The target is the protein-export protein SecB from Pseudomonadota.

Target sequence: MAETNTIEPTFEINQIYVKDLSFEAPNSPRIFTREYKLKYDHDFEVTQQPLDATNGIFESQLKWTVTAKTEDGDVAYVTECHQAGIFTLKGYDEETLNEMVKKACPQVLFPYLRETIGQMIAKGGFPAFYLPPVSIALMYENKNAVISRSDSGATG

Starting binder sequence: SEILTDEQFEARVRRDFREMLSGFSPLMLEVLAKVNGFRSVDDYIDYMYDDYFDWEEEQHDLEHQ

Computed backbone of the complex, before any changes:
Amino acid sequence: MAETNTIEPTFEINQIYVKDLSFEAPNSPRIFTREYKLKYDHDFEVTQQPLDATNGIFESQLKWTVTAKTEDGDVAYVTECHQAGIFTLKGYDEETLNEMVKKACPQVLFPYLRETIGQMIAKGGFPAFYLPPVSIALMYENKNAVISRSDSGATG
Amino acid sequence: SEILTDEQFEARVRRDFREMLSGFSPLMLEVLAKVNGFRSVDDYIDYMYDDYFDWEEEQHDLEHQ
């Protein structure tokens, strides 16, 4: 009997942390004295940096900016979060490793980024806003998928 | 604006969730389930659906206050 000892792929989260966080609300307090409806713009970027490529250790960052404006174009707020993590990935072939680093790592980071951004918006005195649960892979292929889900007119 | 019945709302949410889920490969789901401490991919998918539904329900309630 020939038995193959295949090294099973491993995916480990070593640490999760915020590298950069900002919140600006240039038209507060005046914006609170009027009725407004906010429109949202999102921008995101995924980056990674090998820390020890031989041992499969990488830093992954999910960078996300939310800009909220009134219909008149006044900025309600701009908030940006750089959510990072250290991951150890072993036992993957090269193509699969690249896919895991580009898609799975930031997918792990997304709930942490979502919570942080939601907290900042609430601390700014604005209505509660949480990013929808999303597929980073779909967003990578279709940059505006998250924004299309926030249209309240389609549900009302 | 149109007000959906509970049945219509749930059907729309389930359809949208299935589209979001299509962005996850089987390997990715296995890895994500494991690193998040789920015993199976199906349990992880159930968790994601519950989170997605709760988010959709909260947005719906906020828009109709």

Nothing here is measured: all structures and effects on binding are computed predictions.

## Variant 1: M20L and R39K

If you make M20L and R39K in the starting binder, predicted binding to SecB goes up. In helix 1, M20 lies against the target's V134 and S135. Leucine keeps both and adds P133, while the binder's L32 picks up target V108. Loop position 39 makes no lasting contact either way, so a better fit of the branched leucine is the likelier cause, though it is not tested alone. This variant becomes the working design.

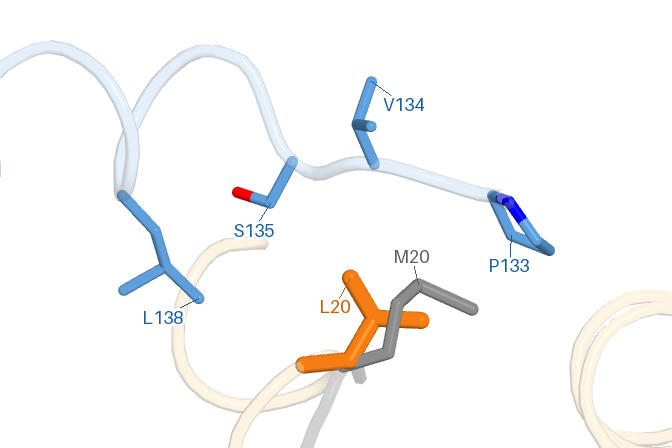
M20L beside P133, V134, S135 and L138, with the old side chain gray, the new one orange and target residues blue. Each close-up shows one of several predicted models, with close polar atoms joined by dashes; the text counts only contacts that most of the models share.

## Variant 2: Y52M and W55I

The predicted binding call for Y52M with W55I is no change. Both sit in helix 3. Position 52 stays against target P133 but loses a hydrogen bond to R149. Isoleucine at 55 keeps only target P132, giving up the tryptophan's contacts with Y130 and P133 and its hydrogen bond to the Y130 backbone. The contacts do not explain why these losses are tolerated. Neither mutation is kept.

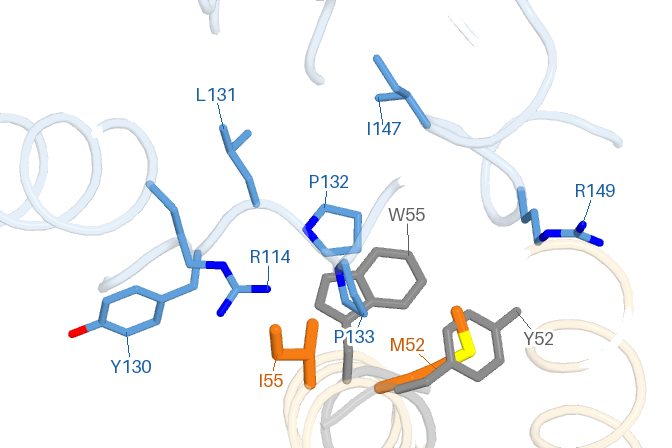
W55I and Y52M with target residues including Y130, P132, P133 and R149.

## Variant 3: E19I and E56M

The binder bearing E19I and E56M is predicted to engage SecB more tightly than the working design does. Position 19, in helix 1, only grazes target L138 before and after. In helix 3, E56 gives up a salt bridge to target R149, and methionine finds no steady partner. Removing two charges near a largely nonpolar surface may help, but the contacts show no clear cause. Both mutations are carried forward.

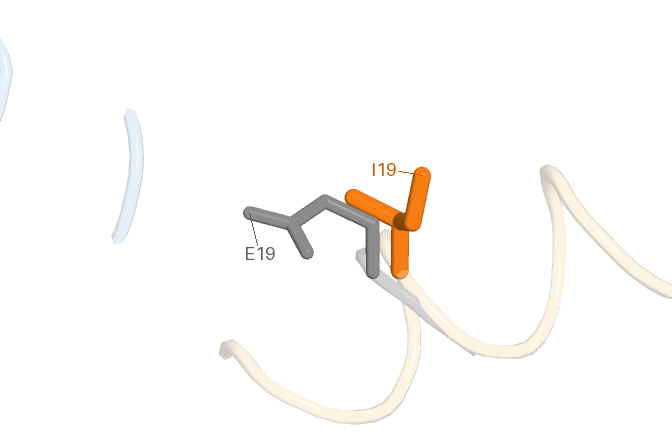
E19I, with no target residue close enough to be drawn.

## Variant 4: G23V

If you make G23V, modelled binding goes down. The backbone of G23, in helix 1, hydrogen bonds to target S135. With valine it bonds to target K103 instead, and the residue meets K103 and M139. The binder shifts, and its L20 trades target V134 for I136. The original close approach probably leaves no room for a side chain. Glycine stays.

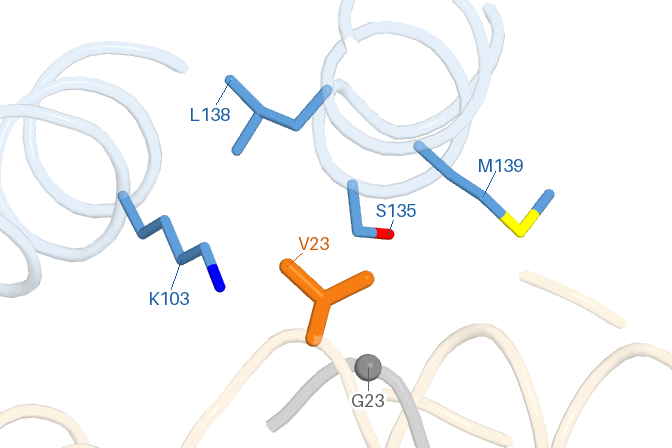
G23V with target K103, S135, L138 and M139.

## Variant 5: L27I and M28Y

The computed result for L27I with M28Y is a loss of binding. These helix 2 positions keep their target partners, M100 for 27 and K103 and A104 for 28, so the contacts alone do not account for it. A rigid ring may fit less well than methionine, or the β-branched isoleucine may suit the helix less well than leucine. The pair is dropped.

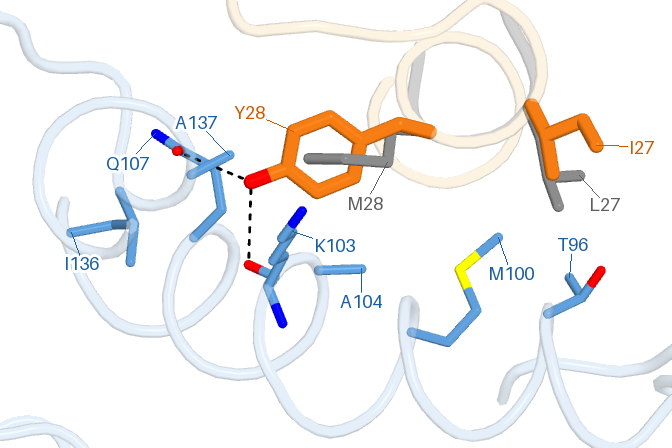
M28Y and L27I with target residues including M100, K103, A104 and Q107.

## Variant 6: T5S

The binder bearing T5S is expected to hold SecB about as tightly as the working design does. This loop position has no steady contact with the target as either threonine or serine, which is consistent with the lost methyl group mattering little. T5 is retained.

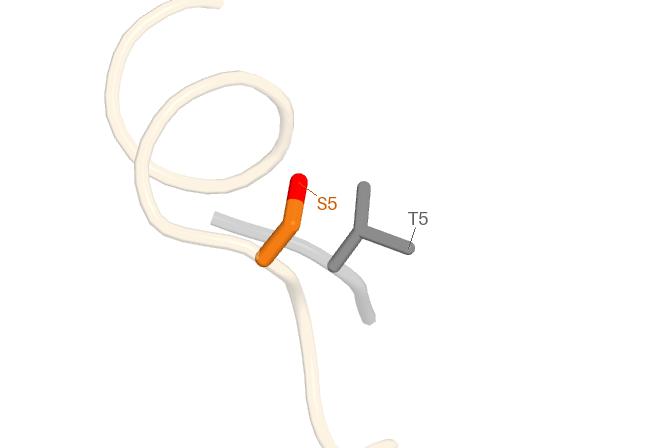
T5S, with no target residue near enough to show.

## Variant 7: Y52L

Make Y52L, and predicted binding rises. The tyrosine in helix 3 rests on target P133, whereas leucine reaches both P133 and V146. The binder's D16 and I19 also gain target A145, and its D51 gains P133. A compact aliphatic side chain seems to let the binder settle closer to these nonpolar loop residues. Y52L joins the working design.

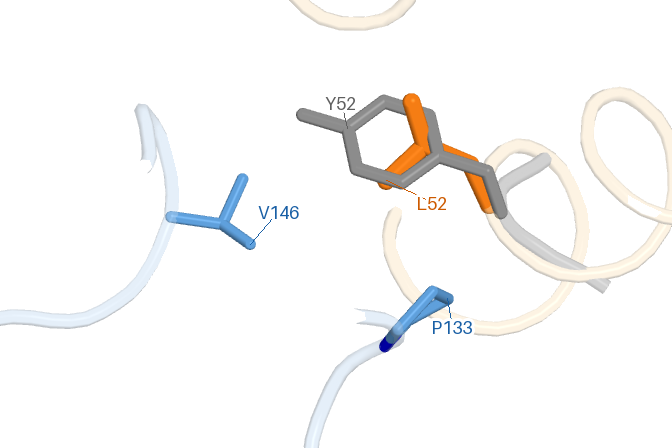
Y52L with target P133 and V146.

## Variant 8: G23Y and M28S

The prediction for G23Y with M28S is a large loss of binding. Tyrosine moves the backbone hydrogen bond at 23 from target S135 to K103 and lies against A137, L138 and E141. Serine at 28 leaves target K103 and A104 to hydrogen bond with E99. The binder repositions, and helix 1 loses contacts with target A145 and P133. Crowding at 23 would echo G23V, although the smaller, polar residue at 28 may contribute. Both are discarded.

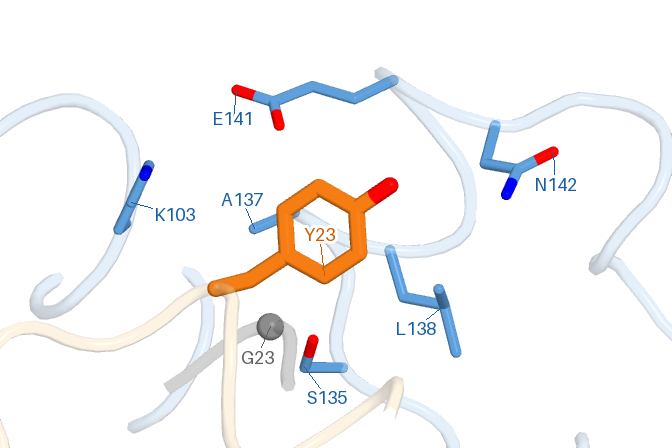
G23Y with target residues including K103, S135, A137, L138 and E141.

## Variant 9: D51I and L52D

With D51I and L52D, the binder is modelled to engage SecB far less tightly than the working design does. Both helix 3 positions still touch target P133, but 51 loses its salt bridge to R114, and 52 exchanges V146 for a salt bridge to R149. The binder's D16 also pairs with R149, while D16 and I19 leave target A145. The new ion pairs apparently cannot replace the old one and the lost nonpolar contacts. The working design is unchanged.

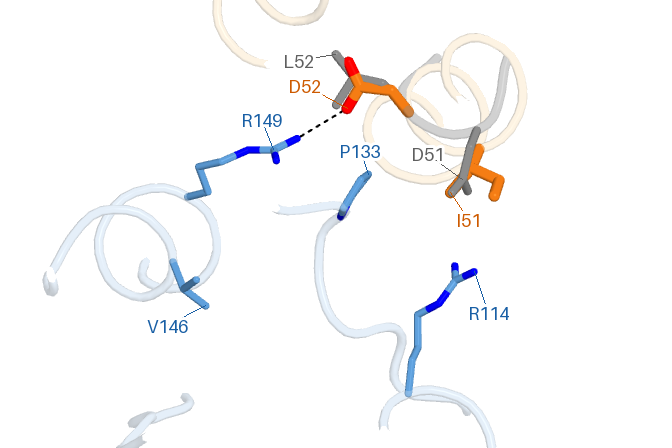
L52D and D51I with target R114, P133, V146 and R149.

## Variant 10: G23Y and M28Y

If you combine G23Y with M28Y, predicted binding falls sharply. Y23 leans on target S135 and L138 but lacks the glycine's backbone hydrogen bond. Y28 keeps target K103 and A104, adding M100 and a hydrogen bond to E99. Helix 1 again loses contacts with target A145 and P133, which suggests that the added bulk disturbs its seating. Neither mutation is adopted.

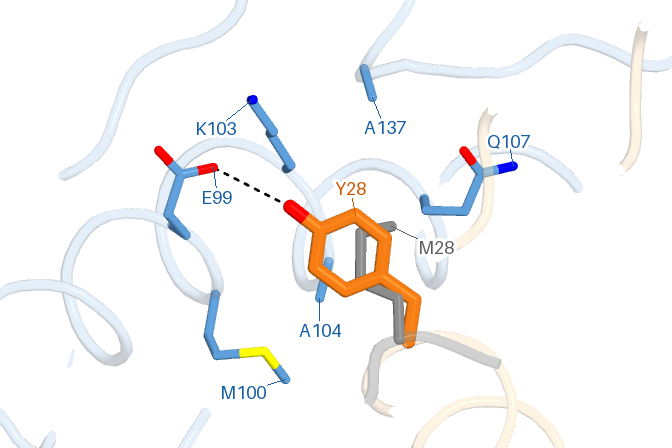
M28Y with target residues including E99, M100, K103 and A104.

## Variant 11: D16K and L20Q

The computed binding call for D16K with L20Q, both in helix 1, is a loss. Lysine at 16 lets go of target A145. Glutamine at 20 hydrogen bonds to the backbone of target P133 in place of the leucine's fit along P133, V134 and S135, and the binder's G23 loses its bond to S135. That stretch likely prefers a nonpolar partner, though the two effects are not separated. D16 and L20 stay.

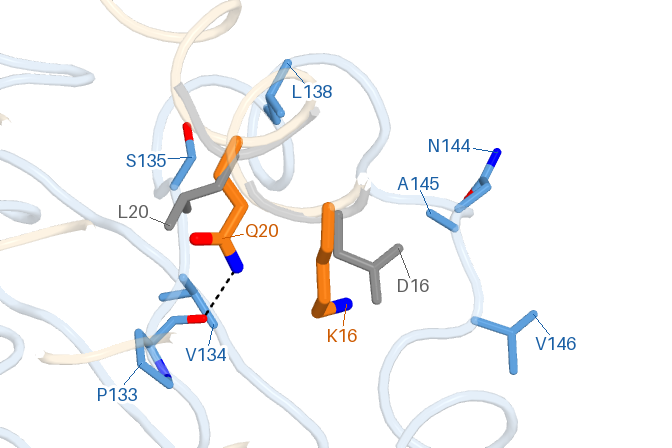
L20Q and D16K with target residues including P133, V134, S135 and A145.

## Variant 12: I19Q and F24V

The binder carrying I19Q and F24V is predicted to bind much more weakly than the working design. F24, in the loop after helix 1, sits against target Q107 and S135, while valine only brushes S135 and A137. Glutamine at 19 leaves target A145 and skims L138 and R149. The binder moves, and its G23 loses the bond to S135. Losing the ring plausibly removes a support, but I19Q may share the responsibility. Both are set aside.

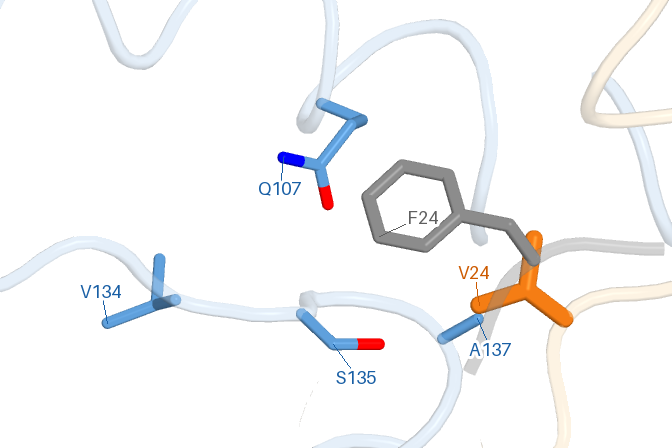
F24V with target Q107, V134, S135 and A137.

## Variant 13: E58H

If you make E58H, predicted binding stays put. In helix 3, glutamate hardly reaches target Y130, whereas histidine rests against it. Meanwhile the binder's L52 loses target V146, so the two changes may cancel. E58 remains.

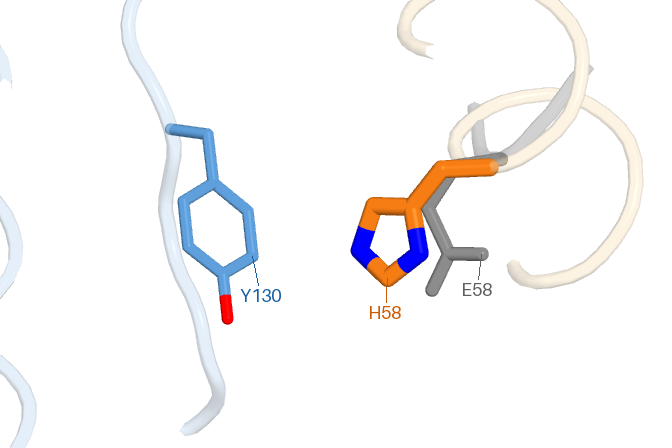
E58H with target Y130.

## Variant 14: I19V and L27P

The modelled outcome for I19V with L27P is essentially unchanged binding. Valine preserves the isoleucine's contact with target A145. Proline in helix 2 only grazes target E99 and M100, where leucine lies firmly against M100. The binder's M28 gains target E99, and its L52 loses V146. Close contact at 27 appears dispensable, but the pair is not carried forward.

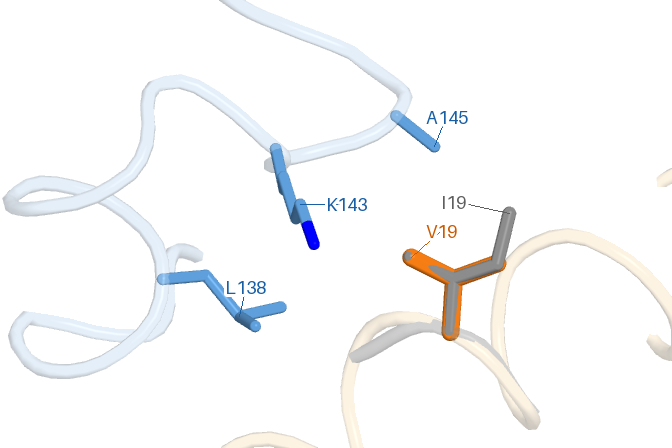
I19V with target L138, K143 and A145.

## Variant 15: V31I

The binder bearing V31I is predicted to engage SecB about as tightly as the working design does. Either residue at this helix 2 position meets target F11, and the extra carbon finds no new partner. V31 is kept.

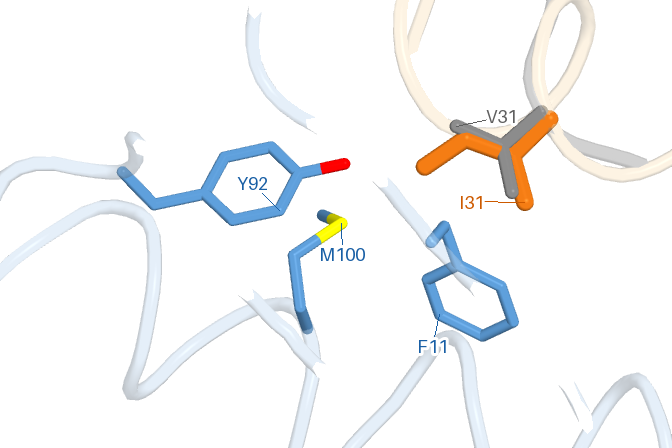
V31I with target F11, Y92 and M100.

## Variant 16: M28I

Make M28I, and computed binding holds level. Isoleucine keeps the methionine's contacts with target K103 and A104 and adds E99 and M100. Touching more of this target helix evidently need not improve the fit. M28 stays.

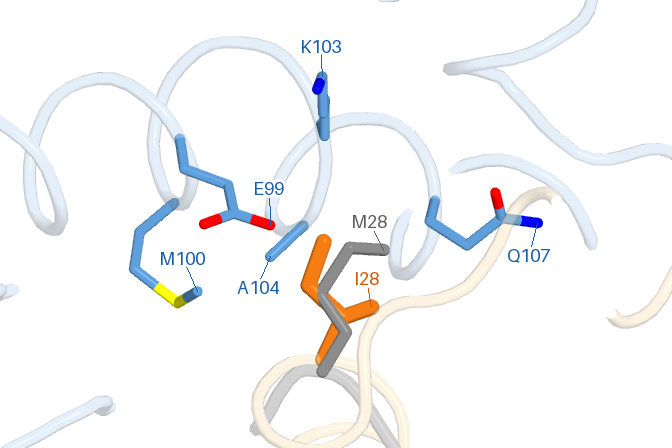
M28I with target E99, M100, K103, A104 and Q107.

## The resulting design

The best design overall is variant 7, which carries E19I, M20L, R39K, Y52L and E56M. It is predicted to bind far better than the starting binder, and its interface is modelled with confidence.

Final sequence: SEILTDEQFEARVRRDFRILLSGFSPLMLEVLAKVNGFKSVDDYIDYMYDDLFDWMEEQHDLEHQ

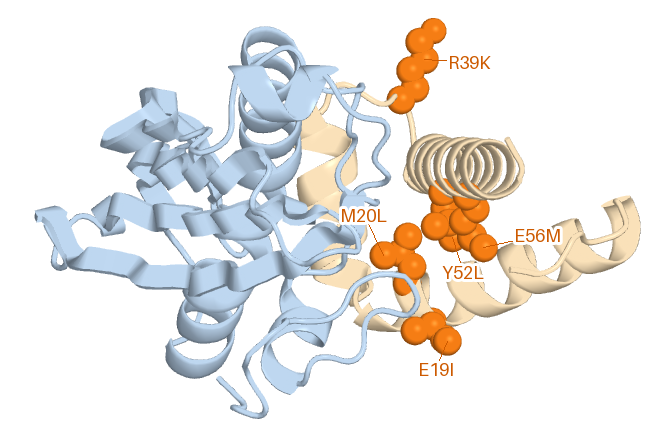
The final complex, with SecB pale blue, the binder pale orange and the side chains that differ from the start as orange spheres.

## What SecB wants from a binder

The predictions favor nonpolar side chains along the target's loop residues Y130 to S135, A145 and V146. Leucine suits binder positions 20 and 52, with the cleanest evidence at 52. Isoleucine or valine serves at 19, and M56 ends up against target V146. W55 spreads over target Y130 to P133, although isoleucine is tolerated there alongside Y52M.

They also favor keeping the binder's G23, with its backbone bond to target S135, the large ring of F24 against Q107 and S135, and the acidic D51 opposite R114. The support for F24 and D51 comes from paired mutations only. In helix 2, methionine or isoleucine at 28 covers target K103 and A104, and valine or isoleucine at 31 meets F11. The binder's L32 and V35 extend this nonpolar face but are untested.

The predictions argue most consistently against adding bulk at binder position 23. Polar replacements at 19 or 20, aspartate at 52, and serine or tyrosine at 28 all occur in pairs with weaker predicted binding, even where they form new hydrogen bonds or salt bridges.